Designing a minibinder against a Flammeovirgaceae thioredoxin domain-containing protein

The starting design is a 66-residue minibinder that lays a sheet of four strands against a thioredoxin domain-containing protein from a Flammeovirgaceae bacterium. Every structure and binding effect described here is computed, and none is measured.

Target sequence: MKLLYLLLTCYMLSFTVHAQLGENTQAPNFDLMSYDRLRVQLETSQSKVTIVNFWASWCGPCIKSLDHTIIPLYNKYDRTKVNVIGISNDIKEEKWRAAIERYKIPWVNVWDEDRKLVRAYQVPAIPTYFLVNQKGIIIASNVYANQLKSAVKKALKN

Starting design: DYYIFQLIEKIGDKYYYLILDYDGKTGEKDFYFIVFNEKNYTAKEITDEEFKEKKVEFVKEKLKQQ

In silico complex, binder last:
């Protein structure tokens, strides 16, 4: 048995255990009008963890996650620890706005009208969440709704 | 002011829906096509052309059963 064989075996095992694609990269930025009609960019410096939430009003699982998971997380922590930014894949602006009003979504929300953000984040389906640190670095990518609570707890420990 | 979901077809863990989007103020009706994945509890909008291909296959399968 040769040292090279052992090193290759260890390298392969280590590679399969470590990181999801897209972690430790700069979160794609934007410059868009928010629901509140303010021009906003991705702002992460004032919260330890920012949840980037890809959603749409036609997405039943997104609405369920909003009520059961994200609003509780937003209410559990103050804004210095956890913030949320919604990025909507709604087809029509009025449906996006109506859903924010109907579900009383309290965080900054933008409409990805031209789909640039869903492509830049490589979002395969919704709902999908990204956790971003204060420096704008993705620390968890393509998080599913059932994993979000534990991912946030982990991120807050760092 | 509301969405009506009409199941077109189920293939494995995927449910293909037509969504009727009705605007109660204007009476405007729009149609969207989505796929719901019950395995991971996610949804994706699909294009009219992607859906048209699936609908053609669905119709062909239905005719074979006659």
């Amino acid at each position: 048995m040769k040292l090279l064989y052992l090193l290759l075996t260890c390298y392969m095992l280590s590679f399969t255990v470590h990181a999801q694609l897209g972690e430790n990269t700069q979160a794609p930025n934007f410059d868009l009008m928010s629901y509140d009609r303010l021009r906003v960019q991705l702002e992460t410096s004032q919260s330890k963890v920012t949840i980037v939430n890809f959603w749409a009003s036609w997405c039943g699982p997104c609405i369920k996650s909003l009520d059961h998971t994200i609003i509780p997380l937003y209410n559990k922590y103050d804004r210095t620890k956890v913030n949320v930014i919604g990025i909507s894949n709604d087809i029509k602006e009025e449906k996006w706005r109506a859903a924010i009003e109907r579900y009383k979504i309290p965080w900054v929300n933008v409409w990805d009208e031209d789909r640039k953000l869903v492509r830049a984040y490589q979002v395969p389906a919704i709902p999908t969440y990204f956790l971003v640190n204060q420096k704008g670095i993705i620390i968890a990518s393509n998080v599913y709704a059932n994993q979000l609570k534990s991912a946030v707890k982990k991120a807050l420990k760092n | 002011d509301y969405y009506i979901f009409q199941l077109i077809e189920k293939i494995g863990d995927k449910y293909y829906y037509l969504i009727l989007d009705y605007d109660g103020k204007t009476g405007e009706k729009d149609f969207y096509f989505i796929v719901f994945n019950e395995k991971n509890y996610t949804a994706k909008e699909i294009t009219d052309e992607e859906f048209k291909e699936k609908k053609v296959e669905f119709v062909k399968e239905k005719l074979k059963q006659q």

The binder's Tyr3, on the first strand, hydrogen bonds to the target's Ser57 and rests against Trp58 and Lys95. Its Tyr32, Ile34 and Phe36, on the third strand, cover the target's Ile91, Trp58 and Pro61, respectively. On the fourth strand, Ala43 makes a backbone hydrogen bond with the backbone of the target's Ile126. The binder's Asp21, Asp30 and Glu45 form salt bridges with the target's Lys95, Lys92 and Arg115.

Each step makes substitutions in the binder and is compared with the template, the best design so far.

1. Does Tyr32 to Glu weaken binding? Prediction: yes, it does. Tyr32 lies against the target's Ile91, and with glutamate the complex cannot be modelled reliably. A charged group is probably a poor replacement for a ring beside this hydrophobic side chain. The template stays.

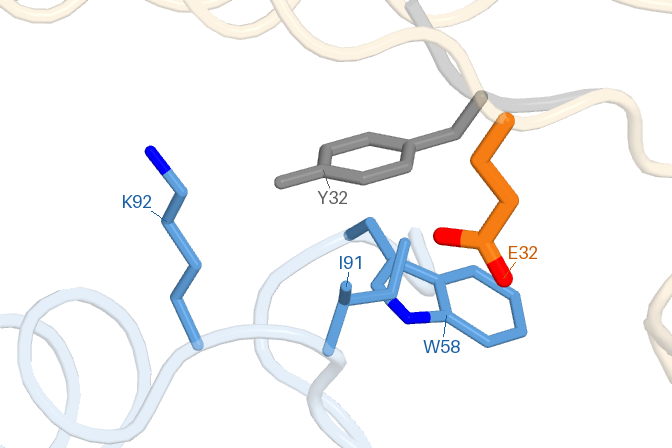
Tyr32 to Glu near the target's Trp58, Ile91 and Lys92, with the old side chain gray, the new one orange and target residues blue. These views use one predicted model apiece and draw its polar contacts as dashes; some don't hold up in repeat predictions, and the text doesn't count them.

2. Is Phe5 to Tyr positive, negative or null for affinity? Prediction: positive, most likely. On the first strand, Phe5 only grazes the target's Trp58. Tyrosine keeps the ring and adds a hydroxyl, and its new hydrogen bond to the Trp58 backbone plausibly explains the gain. Tyr5 enters the template.

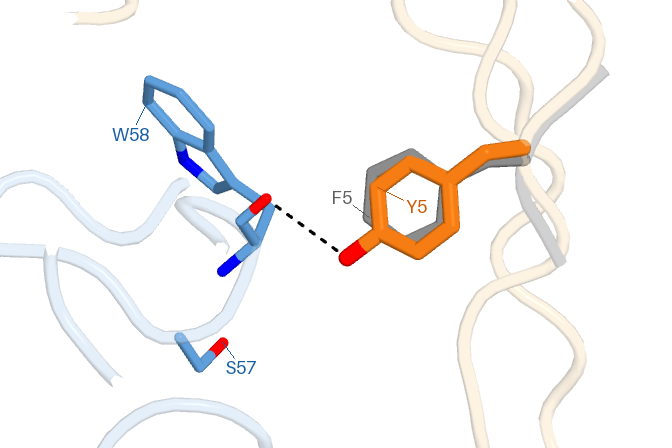
Phe5 to Tyr near the target's Ser57 and Trp58, with the old binder laid onto the new pose.

3. Does Tyr3 to Ala raise, lower or preserve binding? Prediction: it lowers it sharply. Alanine has neither the hydroxyl to bond with the target's Ser57 nor the ring to cover Trp58 and Lys95, and the variant's placement is uncertain. Tyr3 appears to be an anchor, and it stays.

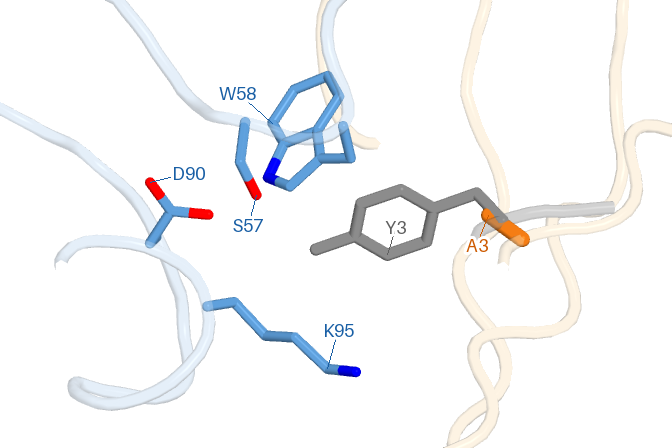
Tyr3 to Ala near the target's Ser57, Trp58 and Lys95.

4. Do Phe36 to Glu and Lys44 to Val together weaken binding? Prediction: yes, greatly. In the template, Phe36 covers the target's Pro61, while Lys44, on the fourth strand, touches Ala125. No dependable arrangement emerges for the variant. Putting a charge against the nonpolar proline may be costly, but this step cannot separate the substitutions. Neither is kept.

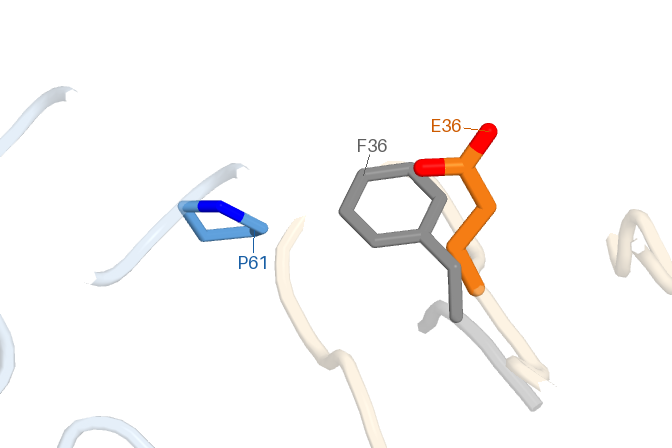
Phe36 to Glu near the target's Pro61, with the variant laid onto the earlier design's pose.

5. Are Asp30 to Glu and Ala43 to Phe jointly positive, negative or null for affinity? Prediction: strongly negative, most likely. Asp30 pairs with the target's Lys92, and Ala43 bonds to the Ile126 backbone. The variant has no trustworthy fit. A bulky ring could crowd the close approach of the backbones, though the longer acid may also contribute. The template is unchanged.

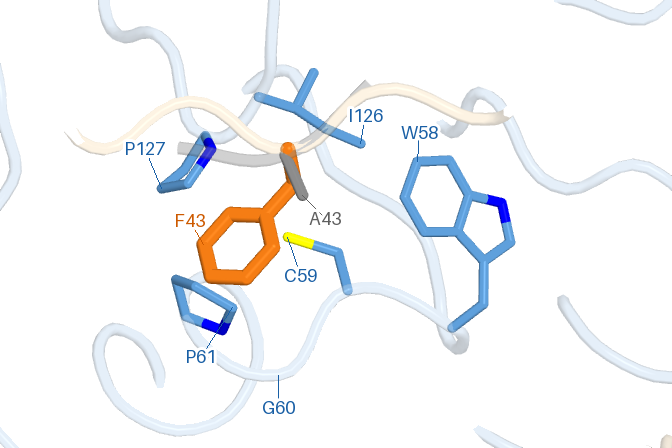
Ala43 to Phe near the target's Trp58, Pro61 and Ile126, with the variant laid onto the earlier design's pose.

6. Does Gln6 to Glu raise, lower or preserve binding? Prediction: it roughly preserves it. Neither side chain at this first-strand position makes lasting contact with the target. Elsewhere, the binder's Asn40 loses a hydrogen bond to the target's Tyr144, at no evident cost. Gln6 remains.

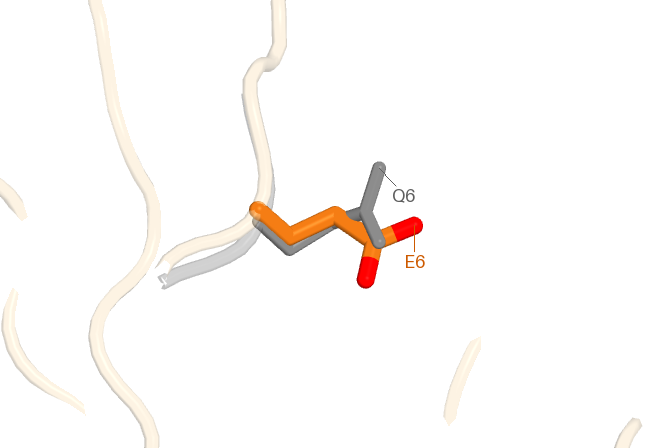
Gln6 to Glu, with no target residue near enough to draw.

7. Does Lys44 to Val alone weaken binding? Prediction: yes, it does. Both side chains touch the target's Ala125, so the local contacts do not explain the loss. The binder's Asp23 now lies near the target's Glu94, a possible repulsion. The drop is smaller than in step 4, suggesting that Glu36 adds harm there. The template keeps Lys44.

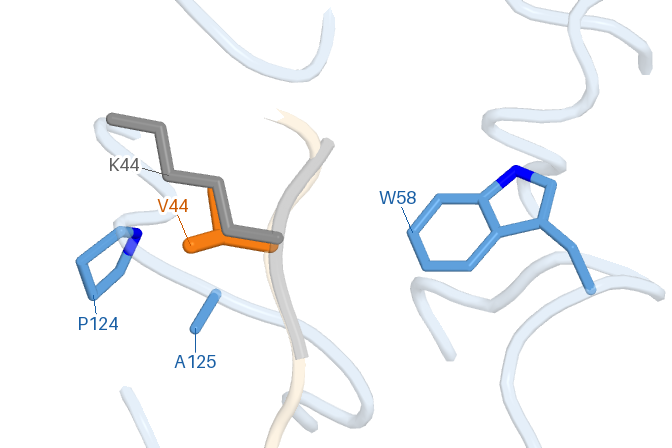
Lys44 to Val near the target's Trp58, Pro124 and Ala125.

8. Are Glu28 to Asp and Glu45 to Asp together positive, negative or null for affinity? Prediction: null, most likely. Shortening residue 28, on the third strand, removes only a glancing contact with the target's Lys92. Asp45 lets go of the target's Ile91 but still meets Trp58, and it pairs with Arg115. Keeping the charges may be enough here. The template stands.

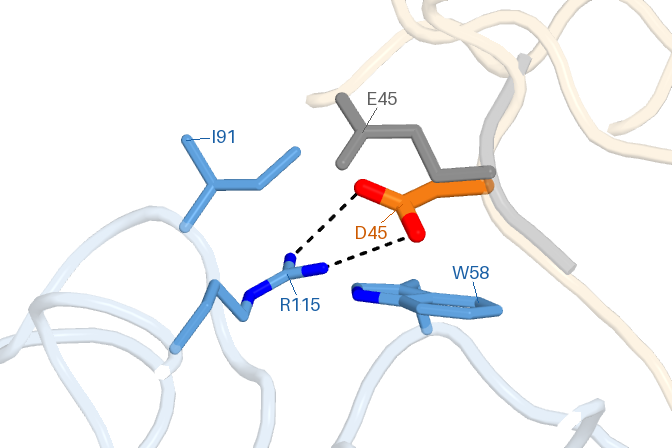
Glu45 to Asp near the target's Trp58, Ile91 and Arg115.

9. Does Ala43 to Pro raise, lower or preserve binding? Prediction: it lowers it severely. The binder can no longer be placed with confidence. Proline lacks an amide hydrogen and distorts strands, so it probably disrupts the backbone pairing with the target's Ile126. Ala43 is retained.

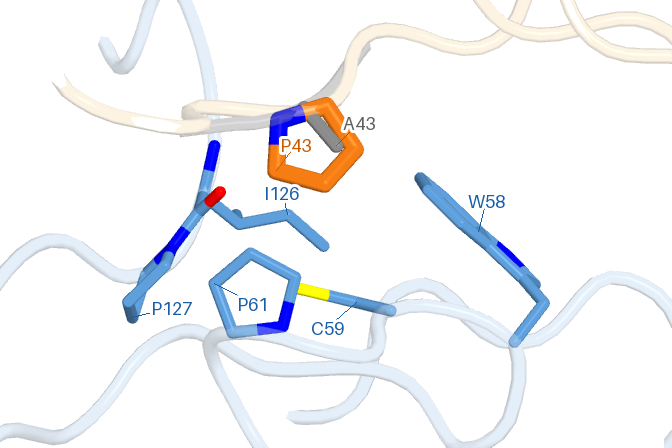
Ala43 to Pro near the target's Pro61, Ile126 and Pro127, with the variant laid onto the earlier design's pose.

10. Do Asp1 to Asn and Tyr3 to Gln together weaken binding? Prediction: yes, they do. The terminal Asp1 only brushes the target's Lys95, whereas Tyr3 engages Ser57, Trp58 and Lys95. The variant's position is unresolved. Glutamine can hydrogen bond but lacks a broad ring, a likely cause in light of step 3, though Asn1 may share responsibility. Both are dropped.

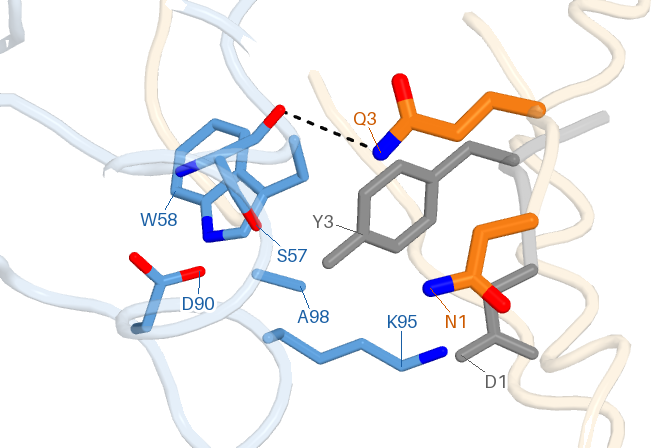
Tyr3 to Gln and Asp1 to Asn near the target's Ser57, Trp58 and Lys95.

11. Are Tyr5 to Phe and Ile8 to Leu jointly positive, negative or null for affinity? Prediction: negative, most likely. Phenylalanine removes the hydroxyl that reaches the target's Trp58 backbone, while Ile8, further along the strand, has no regular partner on the target. The modelled complex is unreliable, but the loss fits a reversal of step 2. The template holds.

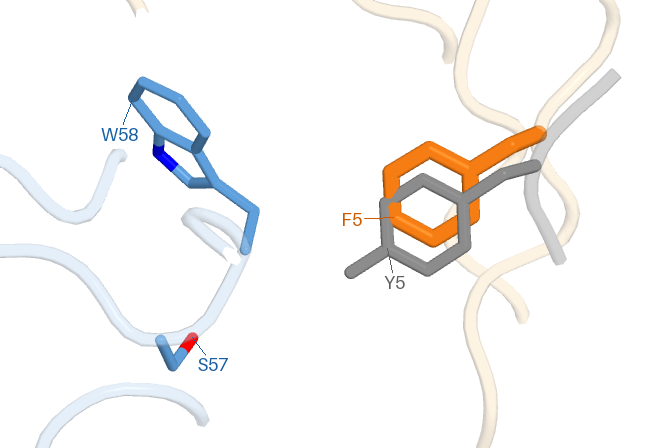
Tyr5 to Phe near the target's Ser57 and Trp58.

12. Does Tyr5 to Leu raise, lower or preserve binding? Prediction: it lowers it greatly. Leucine's side chain cannot hydrogen bond to the target's Trp58, and no convincing binding mode appears. The drop exceeds that with phenylalanine, suggesting that the ring matters as well as the hydroxyl. Tyr5 stays.

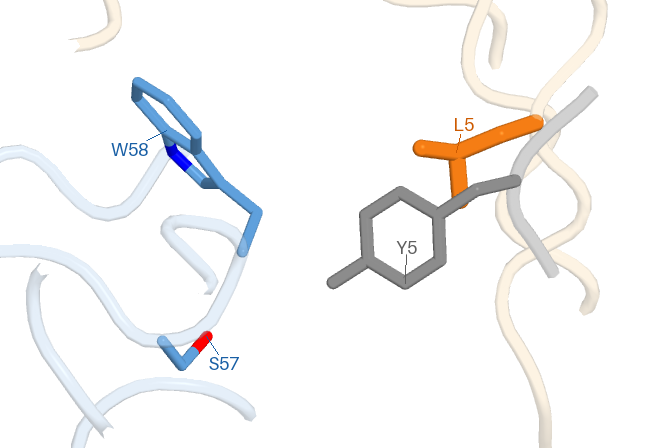
Tyr5 to Leu near the target's Ser57 and Trp58.

13. Do Tyr32 to Phe and Lys44 to Val together weaken binding? Prediction: no, they strengthen it greatly. Phe32 keeps the contact with the target's Ile91 and adds Trp58, while Val44 still touches Ala125. The binder's Tyr22 gains a hydrogen bond to the target's Lys95 involving the backbone, and its Glu45 leaves Trp58. Since Val44 alone is unfavorable in step 7, Phe32 probably drives the gain, perhaps because a ring without a hydroxyl fits this hydrophobic patch better. Both enter the template.

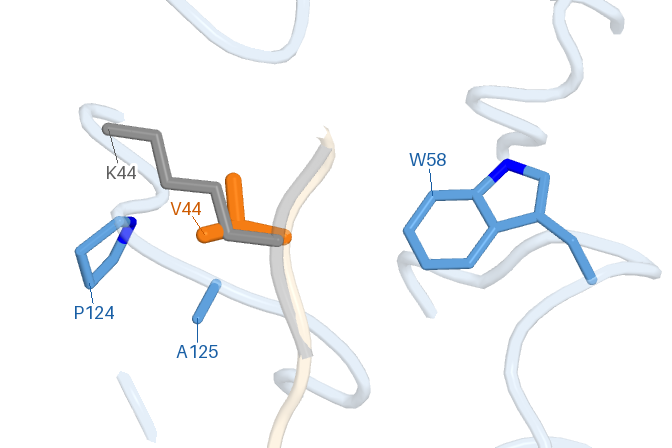
Lys44 to Val near the target's Trp58, Pro124 and Ala125.

14. Are Asp21 to Pro and Asn40 to Phe together positive, negative or null for affinity? Prediction: strongly negative, most likely. In the template, Asp21 on the second strand pairs with the target's Lys92 and Lys95, and Asn40 in a loop hydrogen bonds to Tyr144. Neither replacement side chain can make those bonds, and proline may bend the strand. The variant's placement is doubtful, and either substitution could be responsible. Neither is carried forward.

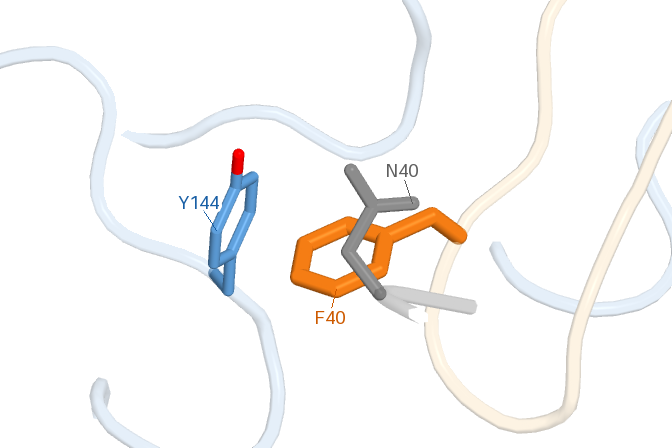
Asn40 to Phe near the target's Tyr144, with the variant laid onto the earlier design's pose.

15. Do Asp30 to Gln and Ile34 to Met together raise, lower or preserve binding? Prediction: they lower it sharply. Neutral Gln30 gives up the salt bridge with the target's Lys92 and only skims it. Met34 meets the target's Trp58 as isoleucine does, and the binder's Glu45 regains contact there. The lost charge pair is the visible suspect, although methionine's flexibility may also cost something. The template is unchanged.

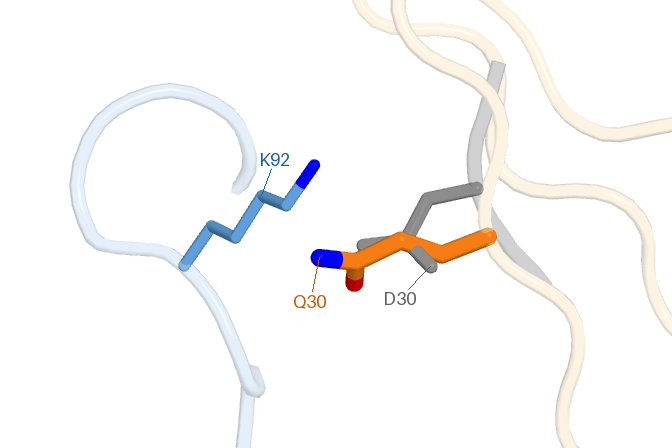
Asp30 to Gln near the target's Lys92.

16. Do Ile19 to Val and Tyr41 to Glu together weaken binding? Prediction: no, they strengthen it. Residue 19, on the second strand, has no persistent target contact in either form. On the fourth strand, Tyr41 leans on the target's Pro61 and Lys64, whereas Glu41 forms a salt bridge with Lys64. That pairing is a plausible source of the gain, though neither substitution is tested alone. Both join the template.

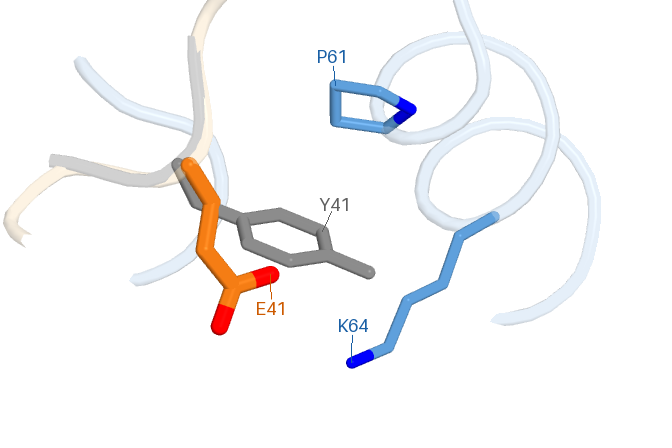
Tyr41 to Glu near the target's Pro61 and Lys64.

17. Are Ala43 to Ser and Val44 to Glu jointly positive, negative or null for affinity? Prediction: negative, most likely. Ser43 keeps the backbone bond to the target's Ile126, Glu44 still touches Ala125, and the binder's Glu45 returns to Trp58. These contacts do not account for the loss, though added polarity may suit this nonpolar stretch poorly. Neither is kept.

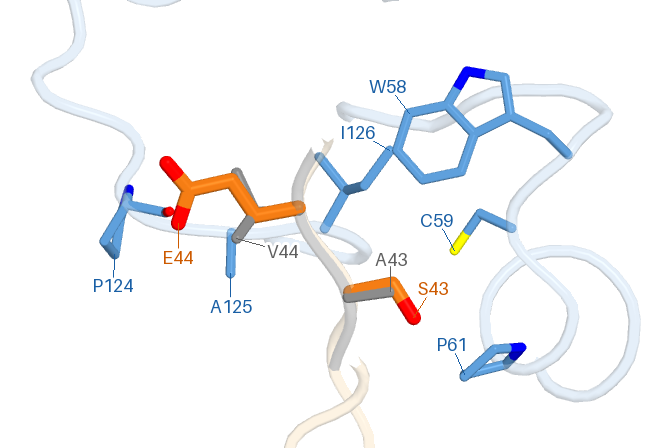
Ala43 to Ser and Val44 to Glu near the target's Pro124, Ala125 and Ile126.

The best design is the template from step 16, carrying Tyr5, Val19, Phe32, Glu41 and Val44. It is predicted to bind far better than the starting design, and its interface is modelled with confidence.

Final design: DYYIYQLIEKIGDKYYYLVLDYDGKTGEKDFFFIVFNEKNETAVEITDEEFKEKKVEFVKEKLKQQ

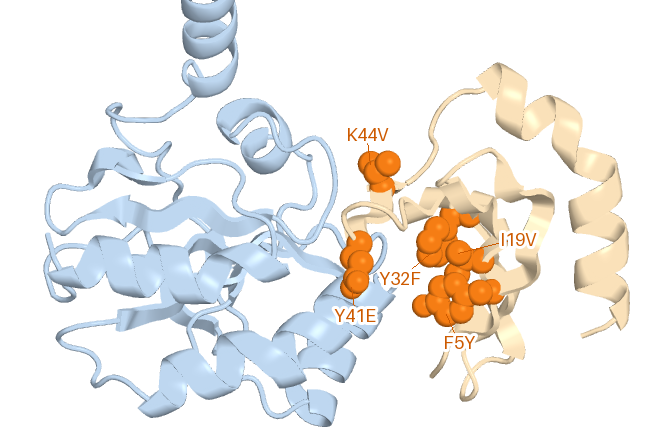
The whole final complex, with the target pale blue, the binder pale orange and the side chains that differ from the start as orange spheres.

For this target, the predictions favor aromatic and hydrophobic cover around its Trp58. That means tyrosines at binder positions 3 and 5, bonding to the target's Ser57 and Trp58 backbone, and phenylalanine at 32 against Trp58 and Ile91. The best design also retains Ile34 over Trp58 and Phe36 over Pro61, and a small alanine at 43, where the backbone pairs with the target's Ile126.

Around this core, the predictions favor acids at binder positions 21, 30, 41 and 45, facing the target's Lys95, Lys92, Lys64 and Arg115, though that evidence comes from paired substitutions. They argue against removing the rings at 3 and 5, placing a charge at 32 or putting proline at 43. Less certainly, they also disfavor a charge at 36, bulk at 43 and neutralizing the acids that meet the target's lysines.